Designing a minibinder against a 4-vinyl reductase domain protein

The target comes from a 4-vinyl reductase 4VR domain-containing protein of unclassified Theionarchaea: MREVLPVEEKRRLIVLNSIFMKIQKTLEASIGDSSAKVLFTAGEEFGHKYMAVLKHEDQKTTIQDLLAELEATDFVKAQFSSDDLSFQVTDSPIATSYGDSGQPVCHFLAGFFTGIVSEFYGKEYNYKETSCKAIGDTICVFKPAEQ

The starting binder has 85 residues: GKFKLLFKEEMEGMTPEEKREYRTAAHKMINDSAFGRVAKESPERIKALASDPEVRKNPKMRRKVAIHSGMVDSMLRVVYKAANQ

Modelled complex:
């Protein structure tokens, strides 16, 4: 049996993600469409802080380095396309956990990508989820509203 | 607190009845619901994970716990702002 990273530790973090989804569903039930802005704002604040911490640890940190860490820590598998500053997410923890929806649901991630890109370049961006697995798309895609 | 500012902006398009229902549901969520109990327990569970010898010995696991903790904290802060508008 391998002891490098116990399965129980992964399960604990999966439980934390389940708590995260309960927050989103309860907000949606309470405040409807306004939940999107609340979740986006939370993601944006976290994205700003996270990128700032990484840049402080190593000024050469790239967006790709941040994404590699997110995958290594089992949060999200995302790719960044420098041509149009888009993100592609194949297994969004939000869309995967949410189930079927009539509209994109990855509001925290859209905010998060907004925060990390805005912090990285030192100017304001605004990301939108233009494709979402919850509405039947193959993957989730996030693009800046104005490039 | 300053939680009012966020929901004030989002409440501009709501009827008076919708605003009452929203504030009532937010208060119920943080005080009496399964969410409220989990929100009080989540910092304690994260602290327990951070203290686990297997986690402390593994820099990548320490990082994983910190990242997930930050996400939960960000969501909890925003929810409490919503509940106190």
């Amino acid at each position: 049996m391998r002891e490098v990273l116990p399965v129980e530790e992964k399960r604990r973090l999966i439980v934390l993600n389940s708590i995260f989804m309960k927050i989103q569903k309860t907000l949606e039930a309470s405040i409807g469409d306004s939940s999107a802005k609340v979740l986006f704002t939370a993601g944006e604040e976290f994205g700003h802080k996270y990128m700032a911490v990484l840049k402080h640890e190593d000024q050469k940190t790239t967006i790709q380095d941040l994404l590699a860490e997110l995958e290594a820590t089992d949060f999200v598998k995302a790719q960044f396309s420098s041509d149009d500053l888009s993100f592609q997410v194949t297994d969004s923890p939000i869309a995967t956990s949410y189930g079927d929806s009539g509209q994109p649901v990855c509001h925290f991630l859209a905010g998060f990508f907004t925060g990390i890109v805005s912090e990285f370049y030192g100017k304001e961006y605004n990301y939108k989820e233009t494709s979402c697995k919850a509405i039947g798309d193959t993957i989730c895609v996030f693009k800046p509203a104005e490039q | 607190g300053k939680f009012k500012l966020l929901f004030k902006e989002e409440m501009e398009g709501m009827t008076p009845e919708e605003k009452r229902e929203y504030r009532t549901a937010a208060h119920k969520m943080i005080n009496d619901s399964a969410f409220g109990r989990v929100a009080k327990e989540s910092p304690e569970r994260i602290k327990a994970l951070a203290s686990d010898p297997e986690v402390r010995k593994n820099p990548k696991m320490r990082r994983k716990v910190a990242i997930h903790s930050g996400m939960v904290d960000s969501m909890l802060r925003v929810v409490y702002k919503a509940a106190n508008q």

The site is mostly helical, with hydrophobic target residues such as F20, I23, F46, F75 and F108 alongside charged ones such as R12, E45 and D74. All structures and effects on binding here are computed, not measured. Each design modifies the best one so far, called the template.

The first design changes R to L at position 45 in helix 2, where arginine grazes target V15. Is this predicted to be a better binder than the start?

Result: No, a poorer one. No reliable pose emerges, so contacts cannot explain the loss.

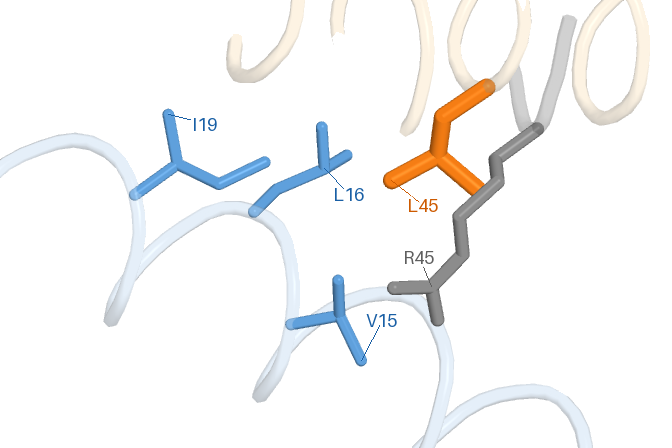
R to L at position 45 near target V15, L16 and I19, with the old side chain gray, the new orange and target residues blue. Only one of the repeated predictions is pictured each time, with dashes for its possible hydrogen bonds; a bond that most other predictions lack is treated as absent in the text.

Next come N to S at position 58, a loop residue without steady contact, and L to A at position 76, which brushes target I23. Is this variant expected to hold on as well?

Result: No, it holds on less well. Its pose is uncertain, and neither substitution can be blamed alone.

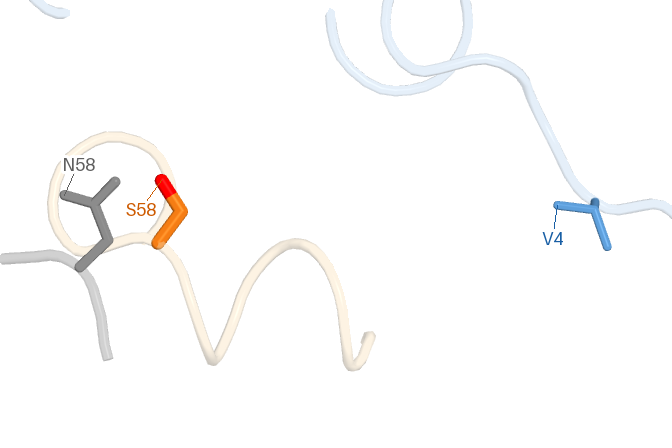
N to S at position 58, near target V4.

In helix 1, binder Y22 rests against target I31. True or false: Y to F at position 22 strengthens predicted binding?

Result: True, binding improves greatly, and this becomes the template. The pose shifts and F22 meets target K37 and V38. Without its hydroxyl, the ring probably fits better against valine and the hydrocarbon stem of lysine.

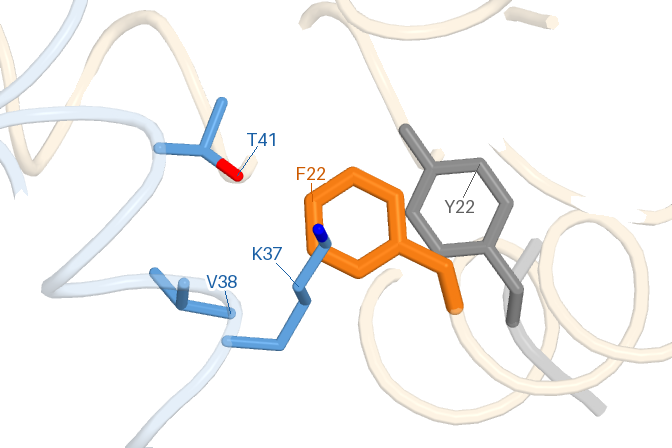
Y to F at position 22, near target K37, V38 and T41, with the old binder laid onto the new pose.

Binder E10 lies near the like charges of target E44 and E45, while binder K64 forms salt bridges with target E9 and D74. How do E to S at position 10 and K to R at position 64 affect the modelled bound state?

Result: It is stabilised, and both are kept. S10 hydrogen-bonds to target E45, and R64 lies against target L13 and L16. Relief of charge repulsion may contribute, though neither substitution is tested alone.

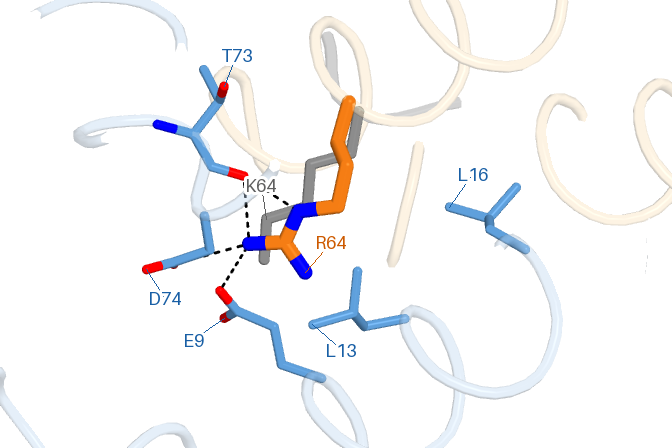
K to R at position 64, near target E9, L13, L16 and D74.

Binder M14 touches target K37, and binder I46 touches target I19. Do M to Q at position 14 and I to R at position 46 give a better predicted binder?

Result: No, a far poorer one. The pose shifts, Q14 hydrogen-bonds to target S34, and R46 has no steady partner. A charge may be ill suited to the hydrophobic spot at target I19.

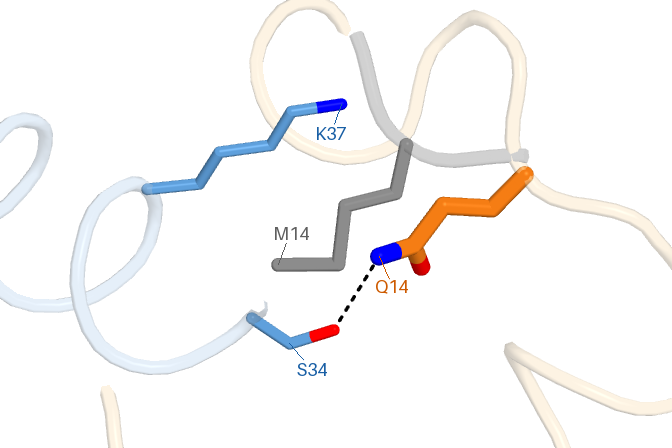
M to Q at position 14, near target S34 and K37, with the old binder laid onto the new pose.

Binder S42 lightly touches target I19 and I23. With S to A at position 42, is the binder expected to hold on as well?

Result: No, it holds on less well. Alanine makes the same light contacts, leaving no local explanation, although binder S10 loses its hydrogen bonds to target E45.

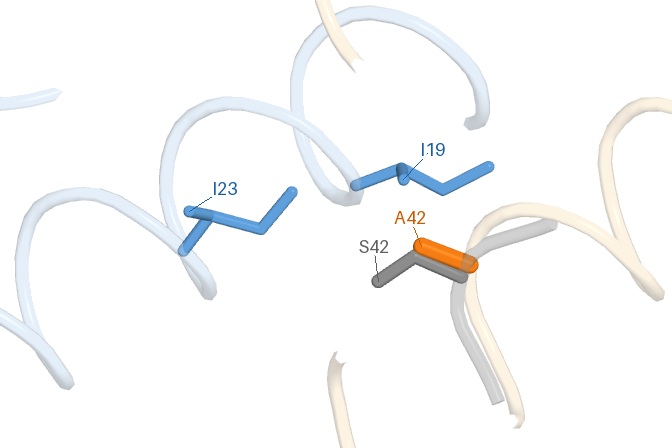
S to A at position 42, near target I19 and I23.

Binder F22 contacts target K37, V38 and T41, while M71 in binder helix 4 nestles among target F20, F46, F75 and F108. True or false: F to W at position 22 with M to T at position 71 strengthens predicted binding?

Result: False; binding gets much weaker. W22 loses target T41, while T71 still reaches the phenylalanines. Short, polar threonine may fill their pocket poorly, or tryptophan may be too bulky.

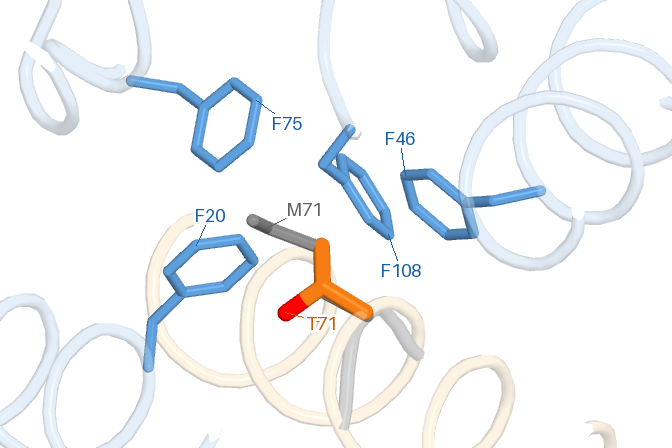
M to T at position 71, near target F20, F46, F75 and F108.

Binder loop residue D52 forms a salt bridge with target R12. What does D to E at position 52 do to the modelled bound state?

Result: Its stability is essentially unaltered, and the template stays. Glutamate pairs with target R11 as well as R12, but exposed salt bridges often add little.

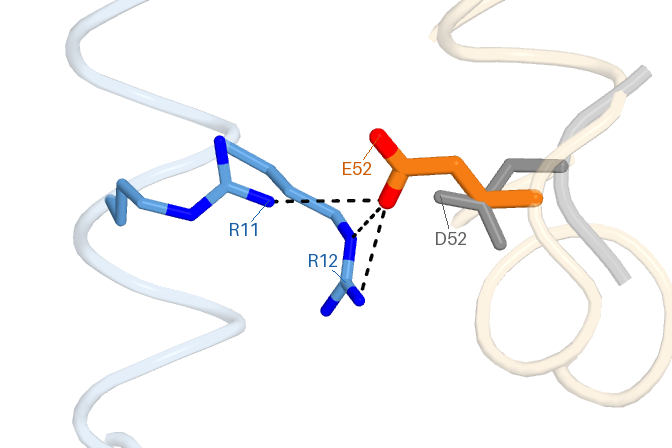
D to E at position 52, near target R11 and R12.

Binder loop residue L6 skims target H48 and E119. Does L to Q at position 6 make a better predicted binder?

Result: No, they are on par, so leucine stays. Glutamine finds no steady contact, suggesting this position contributes little.

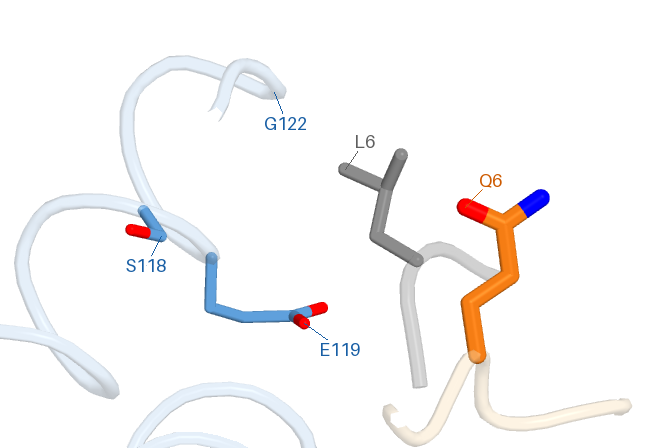
L to Q at position 6, near target S118, E119 and G122.

In helix 4, binder R64 leans on target L13 and L16. After R to N at position 64, is the predicted hold as good?

Result: Yes, about as good, though arginine stays. Asparagine keeps target L13 and hydrogen-bonds to the backbone of target T73 and D74, perhaps offsetting lost packing.

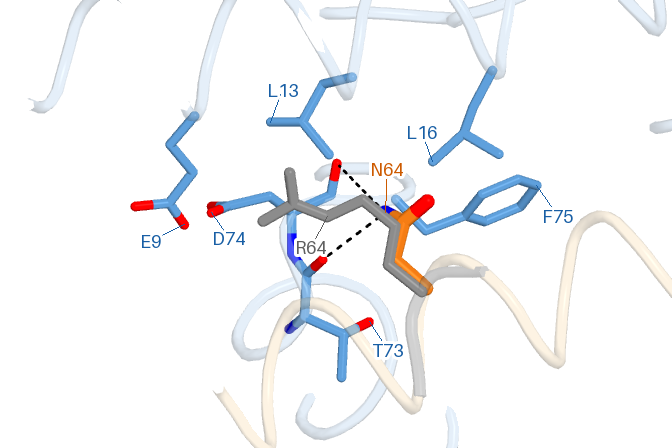
R to N at position 64, near target L13, L16, T73 and D74.

Binder A25 touches target I31, and binder V65 touches target L16. True or false: A to F at position 25 with V to L at position 65 strengthens predicted binding?

Result: False; binding gets weaker. Both keep their partners and F25 adds target S34, but binder R77 loses its salt bridge to target E45. The added bulk may disturb the fit elsewhere.

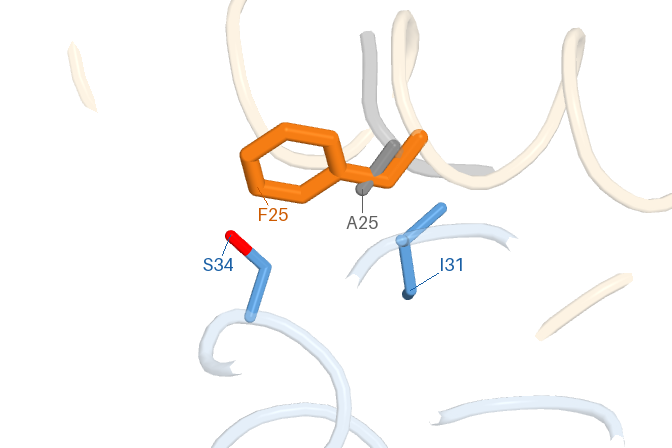
A to F at position 25, near target I31 and S34.

Binder F7, in a loop, contacts target K49 and A52, while binder M29, in helix 1, contacts target L27, S30 and I31. How do F to L at position 7 and M to L at position 29 affect the modelled bound state?

Result: It is stabilised, and both join the template. L7 keeps target K49, and L29 keeps target L27 and I31. Leucine may suit that aliphatic patch, but contacts are lost overall and do not explain the gain.

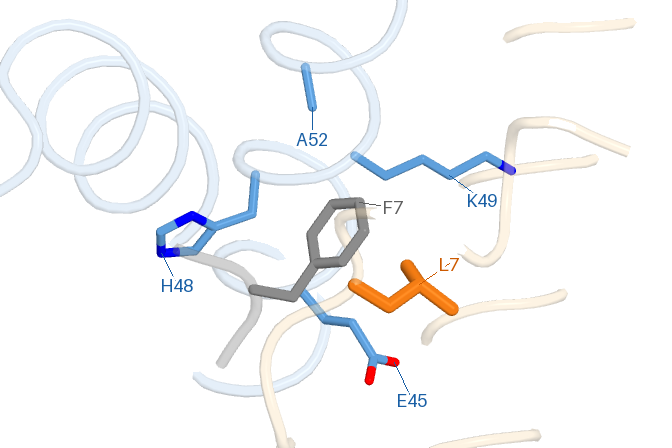
F to L at position 7, near target E45, H48, K49 and A52.

Binder K8 pairs with target E44 and E124 and touches H48, while binder S10 now only grazes target T41. Do K to R at position 8 and S to G at position 10 make a better predicted binder?

Result: No, it is on par, and neither is kept. R8 retains the bridge to target E124 and G10 makes a backbone hydrogen bond with target E45, so this loop seems adaptable.

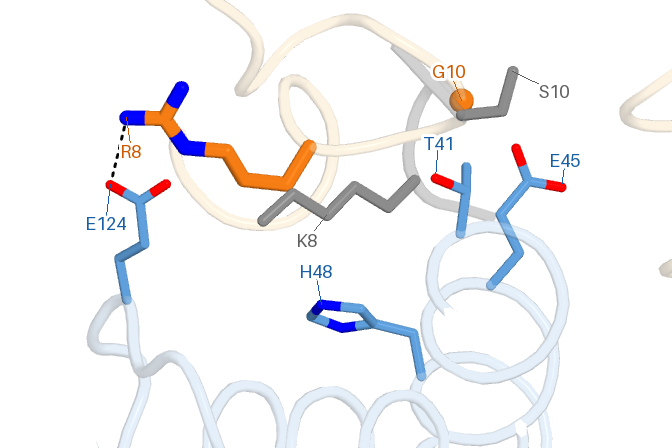
K to R at position 8 and S to G at position 10, near target T41, E45, H48 and E124, with the old binder laid onto the new pose.

Binder L6 now brushes target A52 and E119, and binder A25 still meets target I31. With L to F at position 6 and A to Q at position 25, is the binder expected to hold on as well?

Result: Yes, just as well, and the template stands. F6 reaches target K49 and Q25 adds target S34, contacts that may be too peripheral to matter.

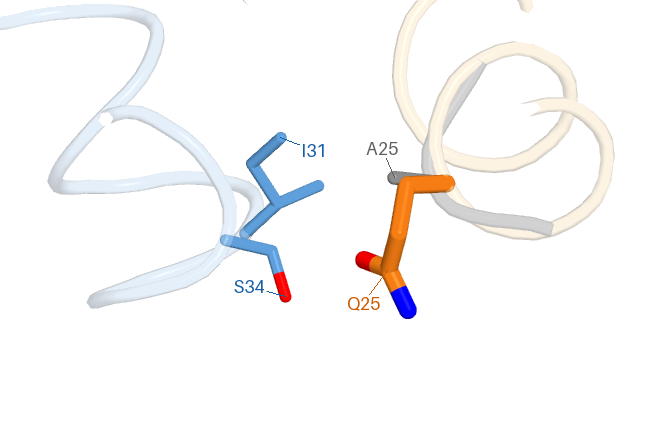
A to Q at position 25, near target I31 and S34.

In helix 2, binder V38 sits against target K22, I23 and T26. Binder R64 now contacts target L13, L16, T73 and F75 and hydrogen-bonds to N17. True or false: V to Y at position 38 with R to Y at position 64 strengthens predicted binding?

Result: False; binding gets far weaker. The pose shifts, placing Y38 on target V15, L16 and I19, and Y64 on target L5, L13 and T73. One or both rings probably cannot fit the previous arrangement.

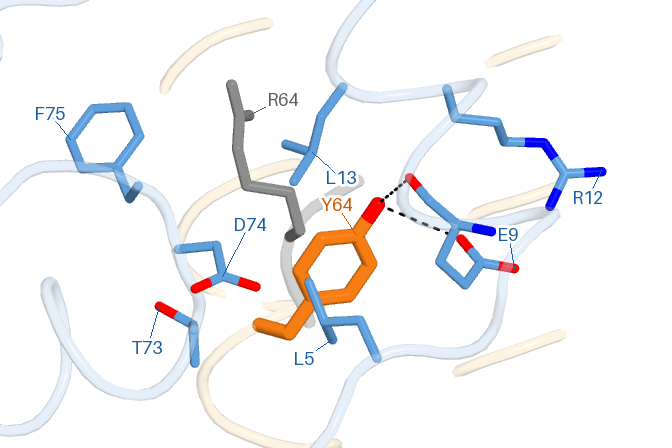
R to Y at position 64, near target L5, L13 and T73.

K to P at position 8 removes the lysine that bridges to target E44 and E124. How does the modelled bound state respond?

Result: It is about as stable, and lysine stays. Proline makes no lasting contact, so those salt bridges appear dispensable.

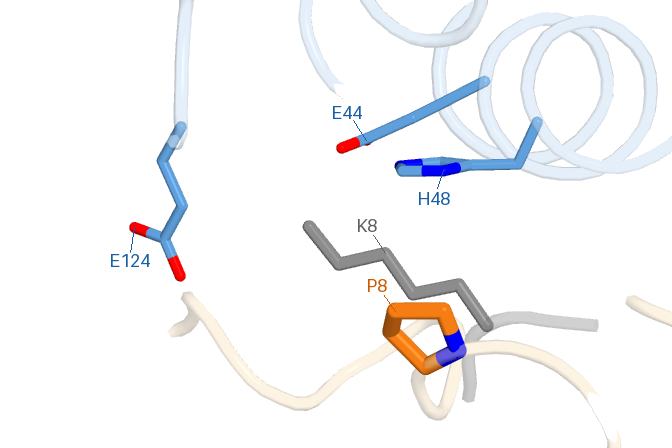
K to P at position 8, near target E44, H48 and E124.

V to M at position 38 replaces the valine against target K22, I23 and T26, while I to S at position 46 replaces the isoleucine against target I19. Is this a better predicted binder?

Result: No, a much poorer one. The binder adopts a different pose, with M38 on target V15, S18 and I19, and S46 hydrogen-bonding to target R12. The original branched side chains may help seat helix 2.

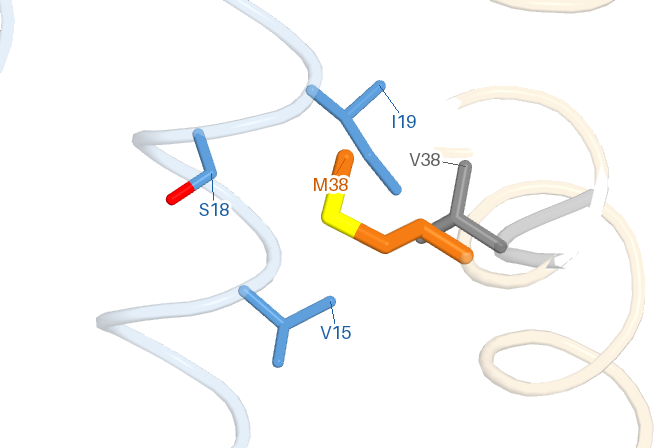
V to M at position 38, near target V15, S18 and I19, with the old binder laid onto the new pose.

Binder K28 touches target I31 and hydrogen-bonds to the backbone of S30. Binder M75 contacts target F20, I23, L39, A42 and F108. With K to V at position 28 and M to L at position 75, is the predicted hold as good?

Result: Yes, about the same, and neither is adopted. V28 keeps target I31, and L75 keeps target F20, I23 and A42, apparently enough hydrophobic contact.

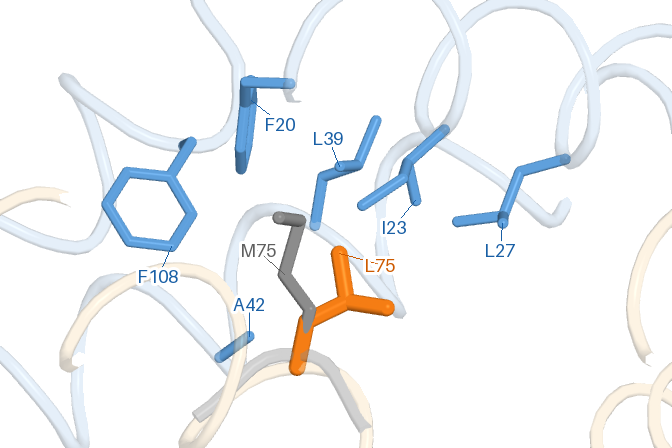
M to L at position 75, near target F20, I23, L39, A42 and F108.

The best design carries L7, S10, F22, L29 and R64, has a confidently modelled interface, and is predicted to bind far better than the start: GKFKLLLKESMEGMTPEEKREFRTAAHKLINDSAFGRVAKESPERIKALASDPEVRKNPKMRRRVAIHSGMVDSMLRVVYKAANQ

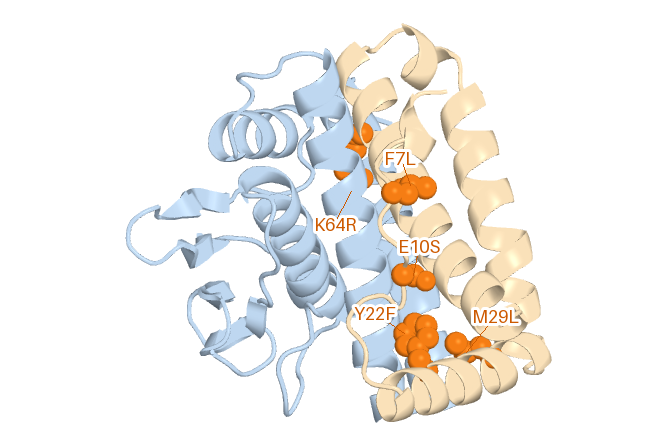
The final complex, with the target pale blue, the binder pale orange and side chains that differ from the start as orange spheres.

The predictions favor a hydrophobic centre, with binder I67, M71 and M75 covering the target's phenylalanines, though leucine seems acceptable at 75. In helix 1 they favor phenylalanine at 22 against target K37 and V38, the only gain traced to a single substitution. Leucines at 7 and 29 help as a pair, as do serine at 10 and arginine at 64. A small, uncharged residue appears to suit position 10, near target E44 and E45, and asparagine also serves at 64.

Along target I19 and I23, the predictions favor keeping binder V38, S42, R45 and I46. Either acidic residue works at 52, opposite target R12, and positions 6 and 8 are permissive. Leucine at 45 and alanine at 42 each weaken predicted binding. Larger residues at 38, polar ones at 46, threonine at 71 and added bulk at both 25 and 65 also look best avoided, although that evidence comes only from paired substitutions.